# Editing a minibinder against a bS18 acetyltransferase

The surface this binder covers is a stretch of β-strands and neighbouring loops, where hydrophobic side chains lie among charged ones. It belongs to the [ribosomal protein bS18]-alanine N-acetyltransferase from Porticoccaceae, and the 93-residue minibinder meets it mainly with helices 1, 3 and 5. Every structure and outcome here is a computed prediction, with no binding measurement behind it.

Target sequence: MTDTDLVTVTEIEQQVTPHPWNQKQFQQSLESSHHCWTLESDGEVIGYYLYSLVVGEAEILNIAVAPNHQGKGFGKQLLEHCLQQASQSAQMIFLEVRASNFPAIQLYLHSDFNQIGERRDYYRTAHGSEDALVMAKELGNAAEDYGWNQ

Starting binder: SFGREALRAVKEGDVDALIDVLERALENGYLEEFPNEEVFSRFFRGGIARLYFSYPGKISKEAIEKLREIAEKIPDDRAETAKGLLDELDAAR

Computed backbone of the complex, before any changes:
């Protein structure tokens, strides 16, 4: 992901979640130590993911597929690439997902994530709140000396 | 280095080394061992999760109690996930 992708990524984000990141949040991730990737098809950005890496721990911050490309296996492709990249430097990967997001939860379960907790009333909704599931996967031993700011 | 010692303790499931690293960090206020409290909280949760996945039934009651004491000193809500995992580790003994 580069600065030239931010408009398109922000446009996709607005279409796929009721509480989208704004362009400034994506820009802040690009300017940080976050790992930010896009998936392109025929020169078009069709999906993206972002994760943070700290002390051998990765956390998926955002992952999405453009609405007109959903249901075609691109979410799995993004997640597999994310896991491959994270495994080079992390021993564990975490995510938080809305308890009602059954398609995403199934994707994560099929990728050997396990639910390890929940955060009650973590997400705001129009009529109250919704729980987050905390899910995690153990990654292979790919941790390197890069993740500790020495 | 401290960072390499911490990562190795987690990777190898060396609970005594992990507890030592965590206790030293708490004593020093995170400033020399971890960049900030958030990094410490993530490291703590990550270490407990790895014990849960790879070393269930191998963690002594004494080690679990020490890890619970550390969890109570963490103001970050990541400590709540870690406490739940410690309960599962205790049950797995």
């Amino acid at each position: 992901m580069t600065d030239t992708d931010l408009v398109t990524v922000t446009e996709i984000e607005q279409q796929v979640t009721p509480h989208p990141w704004n362009q400034k949040q994506f820009q802040q991730s690009l300017e940080s130590s976050h790992h930010c990737w896009t998936l392109e098809s025929d020169g078009e950005v069709i999906g993206y993911y972002l994760y943070s890496l700290v002390v051998g721990e990765a956390e998926i911050l955002n992952i999405a597929v453009a609405p007109n490309h959903q249901g075609k296996g691109f979410g799995k492709q993004l997640l597999e690439h994310c896991l491959q990249q994270a495994s080079q430097s992390a021993q564990m990967i975490f995510l938080e997902v809305r308890a009602s997001n059954f398609p995403a939860i199934q994707l994560y379960l099929h990728s050997d994530f396990n639910q390890i907790g929940e955060r009650r009333d973590y997400y705001r909704t129009a009529h109250g709140s919704e729980d987050a599931l905390v899910m995690a996967k153990e990654l292979g031993n790919a941790a390197e000396d890069y993740g500790w700011n020495q | 280095s401290f960072g390499r010692e911490a990562l190795r303790a987690v990777k190898e499931g060396d609970v005594d080394a992990l507890i030592d690293v965590l206790e030293r960090a708490l004593e020093n206020g995170y400033l020399e061992e971890f960049p900030n409290e958030e990094v410490f909280s993530r490291f703590f949760r990550g270490g407990i999760a790895r014990l849960y996945f790879s070393y269930p039934g191998k963690i002594s009651k004494e080690a679990i109690e020490k890890l619970r004491e550390i969890a109570e000193k963490i103001p970050d809500d990541r400590a709540e996930t870690a406490k739940g995992l410690l309960d599962e580790l205790d049950a797995a003994r």

Each round edits the best binder so far, called the reference, and is compared with it.

## Round 1

Lysine replaces Gly3 in helix 1, and glutamine replaces Gly84 in helix 5. Predicted binding is essentially unchanged. Gly3 grazes the target's Trp148, whereas lysine grazes its Val55, and Gln84 only brushes target Ile116 and Gly117. Neither finds a firm partner, and the starting design remains the reference.

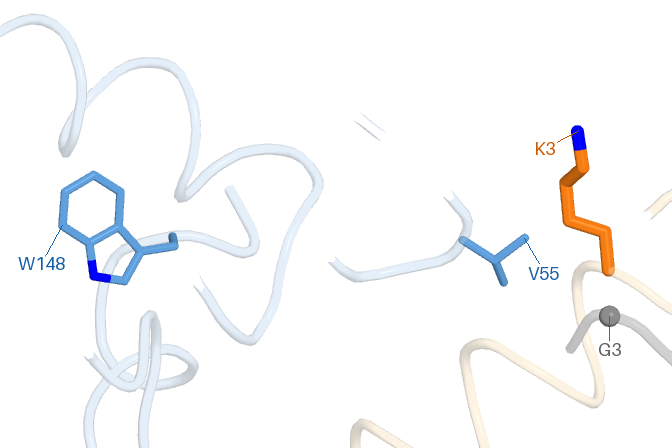
Lysine (orange) in place of Gly3 (gray), with target Val55 and Trp148 (blue). Only one of the repeated predictions is pictured each time, with dashes for its possible hydrogen bonds; the text goes by what most predictions agree on, which may be fewer bonds.

## Round 2

With isoleucine in place of Arg42 and asparagine in place of Ser54, both in helix 3, the binder is predicted to bind much more weakly. Arg42 hydrogen-bonds to target Ser52 and forms a salt bridge with target Glu57, while Ser54 hydrogen-bonds to target Glu138. Isoleucine cannot reproduce arginine's polar bonds, but the variant's placement is too uncertain to reveal the cause.

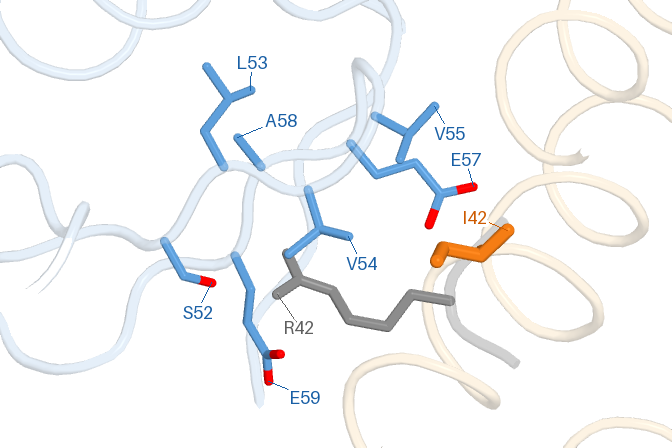
Isoleucine in place of Arg42, with target Ser52, Val54 and Glu57.

## Round 3

Glutamate in place of Arg4 (helix 1) and proline in place of Arg45 (helix 3) give much weaker predicted binding. The arginines pair with the target's Asp145 and Glu57, respectively. No reliable pose emerges, though charge reversal and a helix-disrupting proline are both plausible causes.

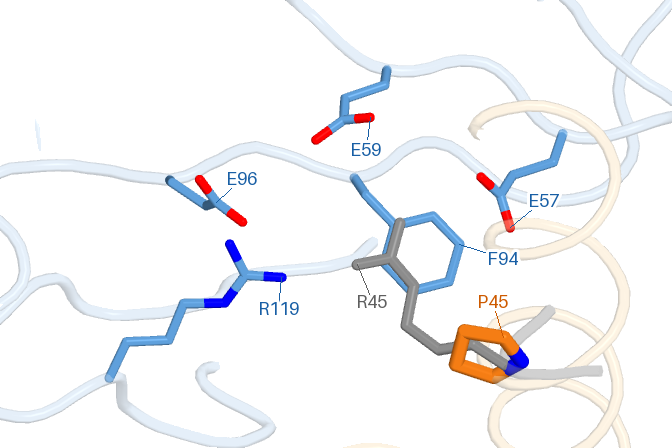
Proline in place of Arg45, overlaid on the reference pose, with target Glu57, Glu59 and Phe94.

## Round 4

This round puts lysine in place of Gly3 and of loop residue Leu31, asparagine in place of Ser54, and glutamine in place of Gly84. The variant is predicted to bind more tightly, and all four edits enter the reference.

Lys3 now rests against target Trp148, and Gln84 hydrogen-bonds to the backbone of target Glu118. Asn54 keeps serine's bond to target Glu138, while position 31 has no lasting contact before or after. Since Lys3 and Gln84 made little difference in round 1, the other edits apparently contribute, perhaps by shifting the fit.

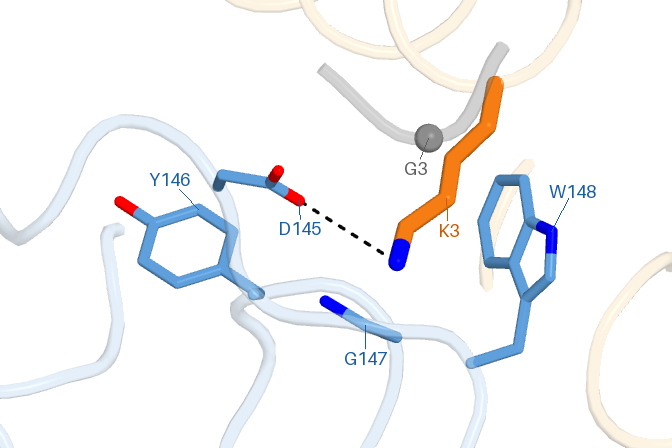
Lysine in place of Gly3, with target residues Asp145 to Trp148.

## Round 5

Next come glutamine in place of Gly47 (helix 3) and glutamate in place of Asp77 (helix 5). Tighter binding is predicted, and both are carried forward.

Gln47 hydrogen-bonds to target Glu57, where glycine offered nothing. Asp77 only leans on target Arg119 in the previous reference, and the longer glutamate adds a salt bridge. Either gain may offset the salt bridges that the binder's Arg42 and Arg45 lose with Glu57.

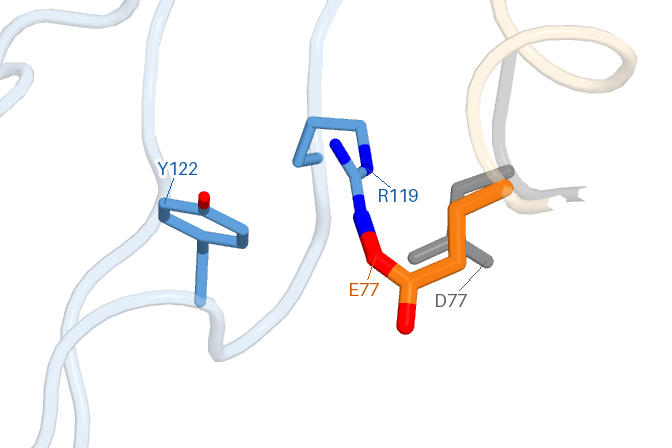
Glutamate in place of Asp77, with target Arg119 and Tyr122.

## Round 6

Phenylalanine goes in place of Arg8 (helix 1), and helix 3 takes leucine in place of Phe43, glutamate in place of Gly46 and alanine in place of Gln47. Predicted binding is far weaker.

The edits disturb Arg8's contact with target Trp148, Phe43's with Val55 and Gln47's bond to Glu57. Gly46 lies close to target Glu57, Met92 and Phe94, so an acid there might be crowded and repelled. Without a dependable pose, this remains conjecture.

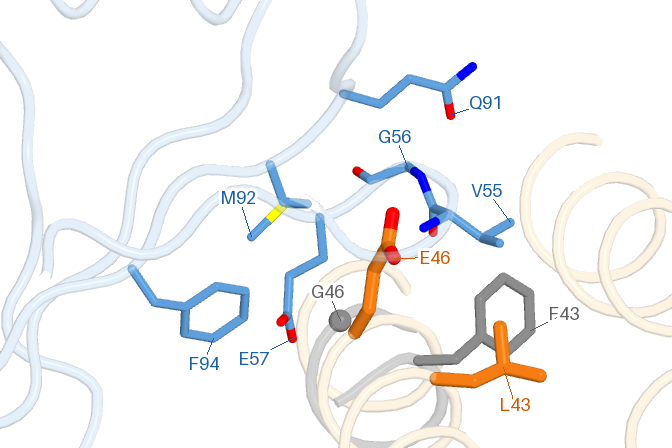
Glutamate in place of Gly46 and leucine in place of Phe43, with target Val55, Glu57, Met92 and Phe94.

## Round 7

Given arginine in place of Lys11 (helix 1) and serine in place of Asn54, the binder is expected to bind more weakly. Either basic residue merely skims target Glu144. Serine loses asparagine's hydrogen bond to target Glu138, a possible cause, although it made that bond in the starting design.

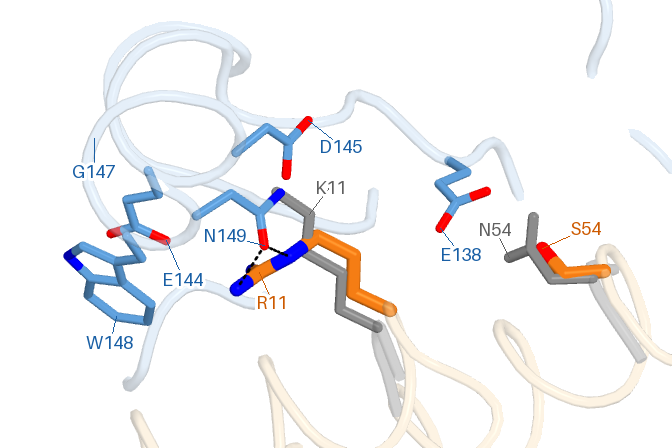
Arginine in place of Lys11 and serine in place of Asn54, with target Glu138, Glu144 and Asp145.

## Round 8

Glutamate in place of Arg42 and leucine in place of Glu77 weaken predicted binding sharply. Arg42's salt bridge, by now with target Glu59, gives way to two neighbouring negative charges. Leu77 still touches target Arg119 but cannot pair with its charge. Both losses probably count.

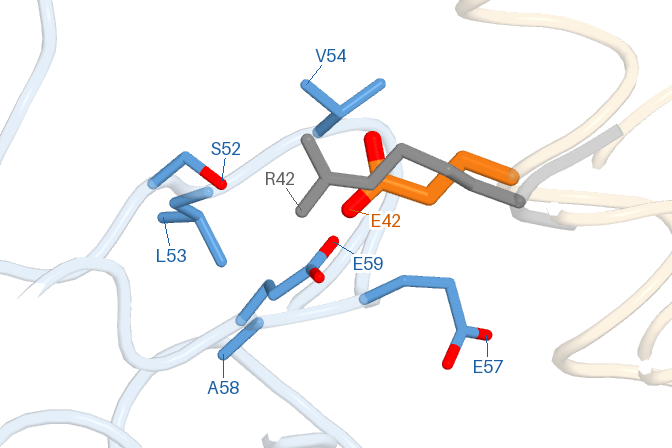
Glutamate in place of Arg42, with target Ser52, Glu57 and Glu59.

## Round 9

Here alanine stands in place of Arg4 and histidine in place of Arg45. The result is predicted to bind much more weakly. Arg4 only grazes target Gln150 in the reference, so the likelier cause is position 45. Histidine keeps the contact with target Phe94 but, being shorter and mostly neutral, loses the salt bridges to target Glu59 and Glu96.

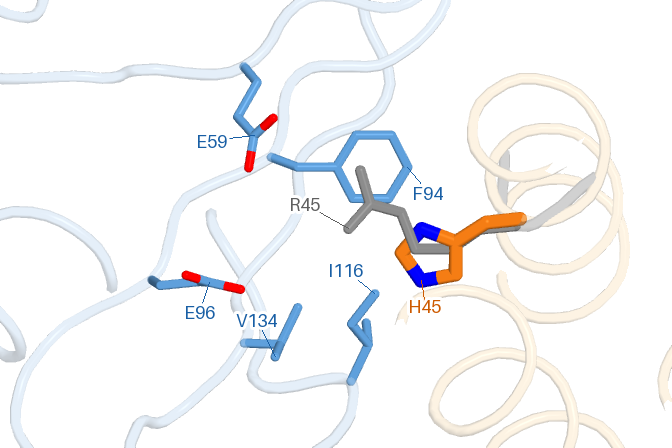
Histidine in place of Arg45, with target Glu59, Phe94 and Glu96.

## Round 10

The edits are isoleucine in place of Arg42 and methionine in place of Glu88 (helix 5). This variant is predicted to bind more tightly and becomes the reference.

Ile42 gives up arginine's polar bonds but lies against target Val54 and Glu57. Met88 reaches target Ile116, a hydrophobic partner with which glutamate had no stable contact. Ile42 also appeared in round 2, so either its value depends on the surrounding residues or Met88 compensates for it.

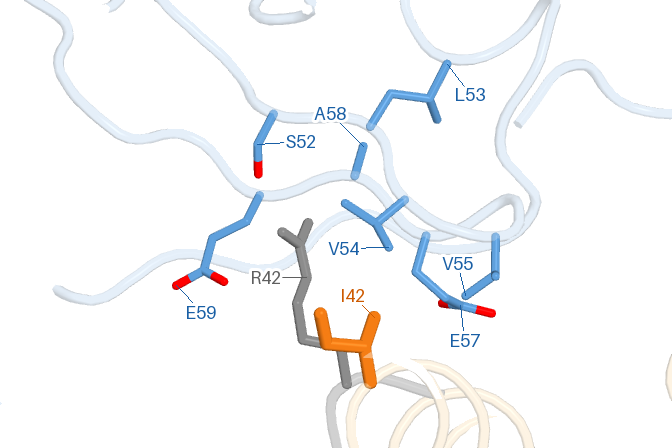
Isoleucine in place of Arg42, with target Val54, Glu57 and Glu59.

## Round 11

Isoleucine in place of Glu37 (helix 3) and leucine in place of Lys83 (helix 5) leave predicted binding about level. Neither position engages the target before or after, and the reference stands.

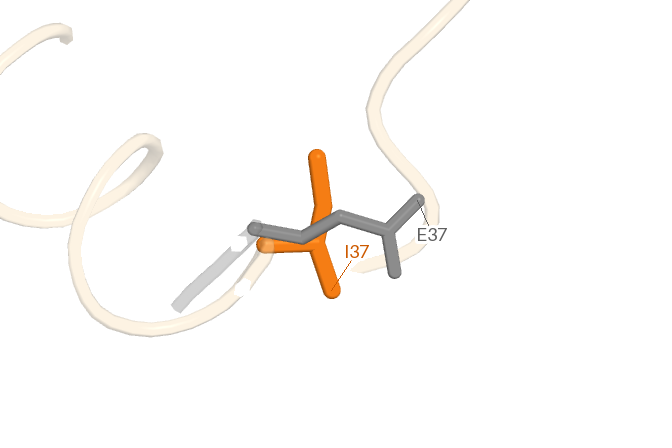
Isoleucine in place of Glu37, with no target residue near enough to draw.

## Round 12

The variant has lysine in place of loop residue Glu33, leucine in place of Ile42, glutamate in place of Phe53 (helix 3) and methionine in place of Arg78 (helix 5). It is predicted to bind far more weakly.

Glu33 and Arg78 make only glancing contacts, whereas Phe53 nestles among the target's Met92, Ile116, Ala136 and Glu138. An acid would suit that largely hydrophobic site poorly, but the pose is uncertain and no edit is isolated.

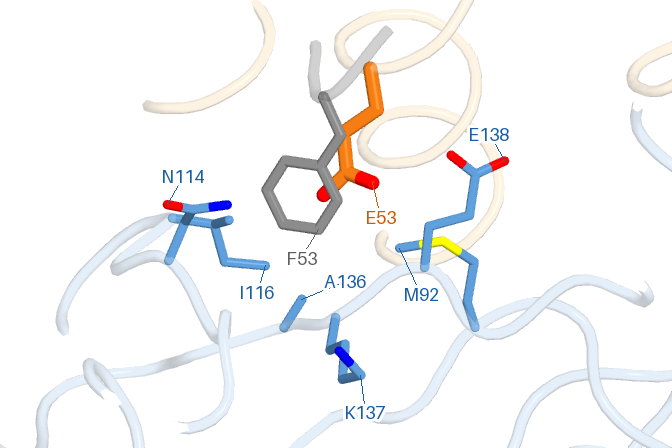
Glutamate in place of Phe53, with target Met92, Ile116, Ala136 and Glu138.

## Round 13

With aspartate in place of Glu12 (helix 1) and asparagine in place of Arg45, predicted binding drops steeply. Position 12 stays clear of the target. Asn45 loses the salt bridge to target Glu59 and scarcely reaches Phe94, again suggesting that arginine's length and charge matter.

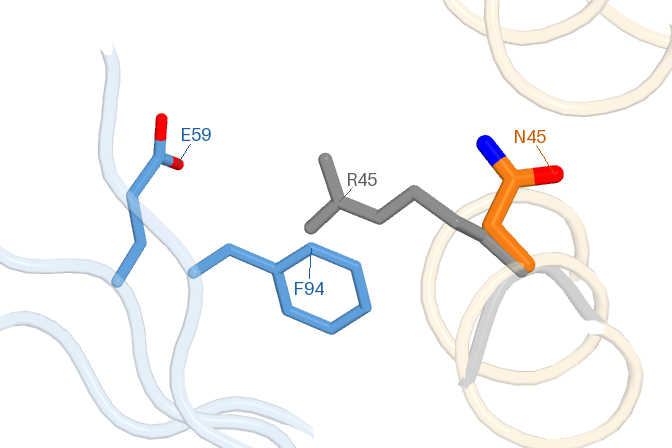
Asparagine in place of Arg45, with target Glu59 and Phe94.

## Round 14

Isoleucine takes the place of Arg8, and aspartate that of Ile42. Much weaker binding is predicted. Position 8 has no persistent contact in either design. Asp42 loses isoleucine's contact with target Val54 and brings negative charge near target Glu57. The binder's Phe43 and Arg45 also lose contacts, so the acid may unsettle helix 3.

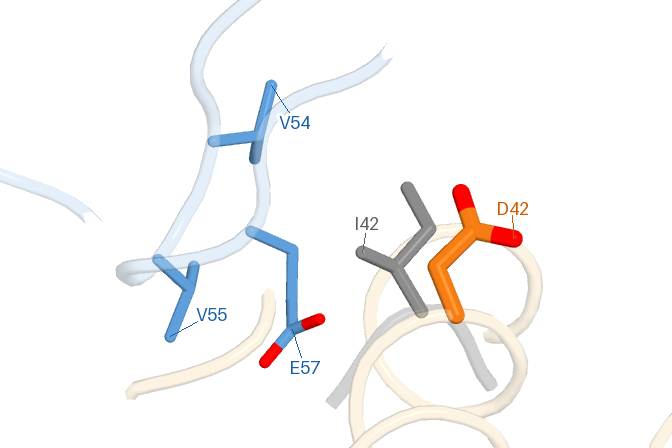
Aspartate in place of Ile42, with target Val54, Val55 and Glu57.

## Round 15

This variant carries tyrosine in place of Lys3, histidine in place of Gln47, and arginine in place of both Ile42 and Met88. It is predicted to bind more weakly.

Tyr3 adds contacts with target Val55 and Tyr146, Arg42 regains its polar bonds, and Arg88 bonds to the backbone of target Ile116. However, His47 loses the bond to target Glu57, and the binder's Glu77 loses its salt bridge to Arg119. These losses may outweigh the gains.

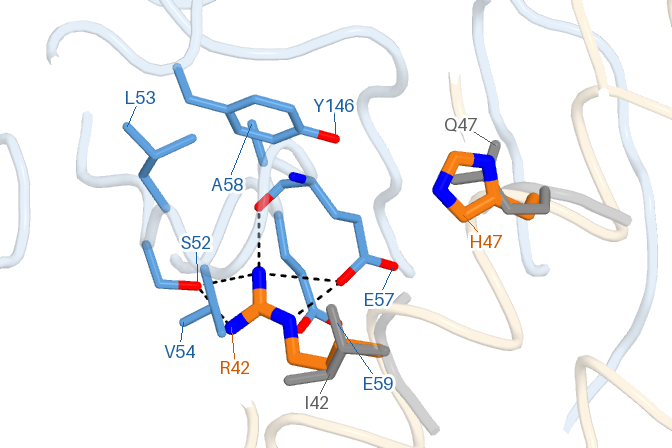
Arginine in place of Ile42 and histidine in place of Gln47, with target Ser52, Val54 and Glu57.

## Round 16

Tyrosine in place of Lys3 and glycine in place of Gln84 yield weaker predicted binding. Tyr3 settles on target Val55 instead of Trp148. Glycine loses glutamine's contact with target Gly117 and its backbone bond to Glu118, and may also make helix 5 less stable.

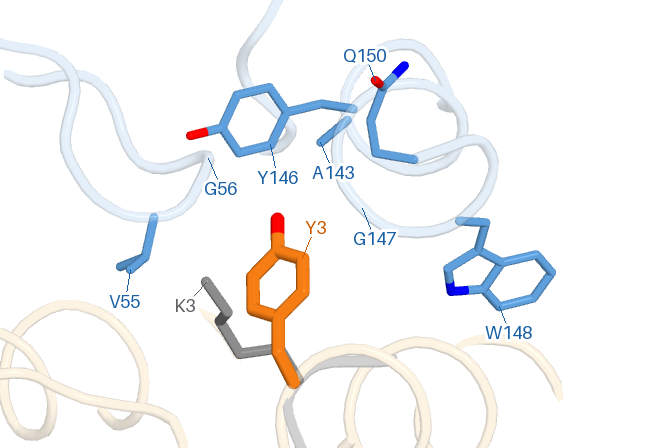
Tyrosine in place of Lys3, with target Val55, Tyr146 and Trp148.

## Round 17

Leucine is put in place of Phe43, threonine in place of Gly46, isoleucine in place of Phe53 and glutamine in place of Met88. The binder is predicted to bind much more weakly.

Thr46 hydrogen-bonds to target Glu57, but the binder's Gln47 stops doing so. Leu43, Ile53 and Gln88 retain only faint contact with target Val55, Met92 and Ile116, respectively. Lost hydrophobic packing is the likely explanation.

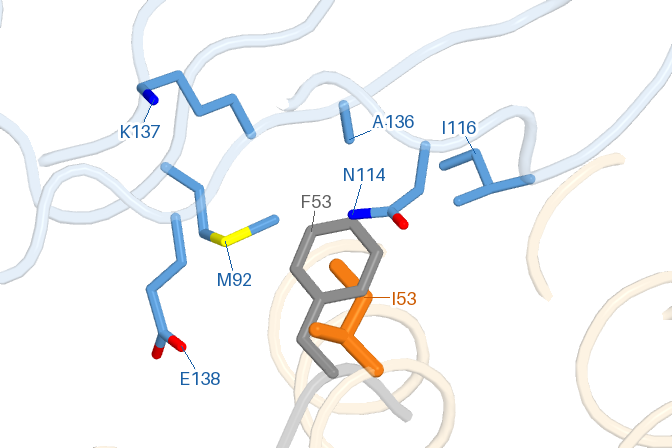
Isoleucine in place of Phe53, with target Met92, Asn114, Ile116 and Ala136.

## The resulting design

The best design is the reference from round 10, combining the edits of rounds 4, 5 and 10. Its modelled interface is confident, and it is predicted to bind much more tightly than the starting design.

Final binder: SFKREALRAVKEGDVDALIDVLERALENGYKEEFPNEEVFSIFFRGQIARLYFNYPGKISKEAIEKLREIAEKIPDERAETAKQLLDMLDAAR

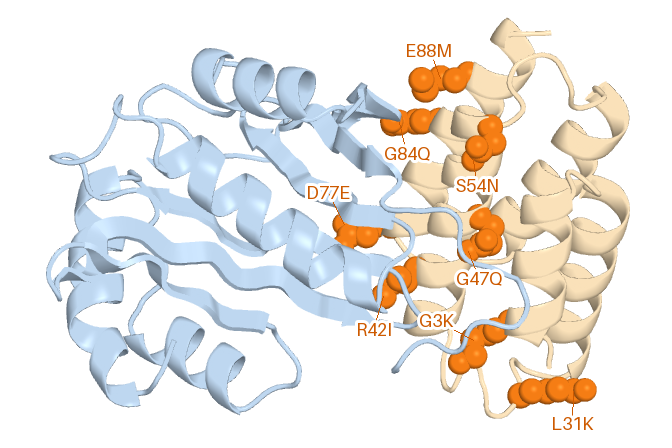
The final complex, with the target pale blue, the binder pale orange and side chains that differ from the start as orange spheres.

## What this target wants

Because edits came in groups, individual preferences are inferences. The predictions favor a hydrophobic centre: aromatic Phe53 among the target's Met92, Ile116 and Ala136, Phe43 and Ile42 against its Val55 and Val54, and Met88 on its Ile116.

Around that centre, they favor long charged side chains, with binder Arg45 facing target Glu59 and binder Glu77 facing target Arg119. Amides at binder positions 47, 54 and 84 suit the target's Glu57, Glu138 and Glu118 backbone, while binder Lys3 lies along target Trp148.

They disfavor acids at binder position 42, shorter replacements for Arg45, and sets of edits that remove the ring of Phe43 or Phe53. Adding hydrophobic side chains away from the interface brings no predicted gain.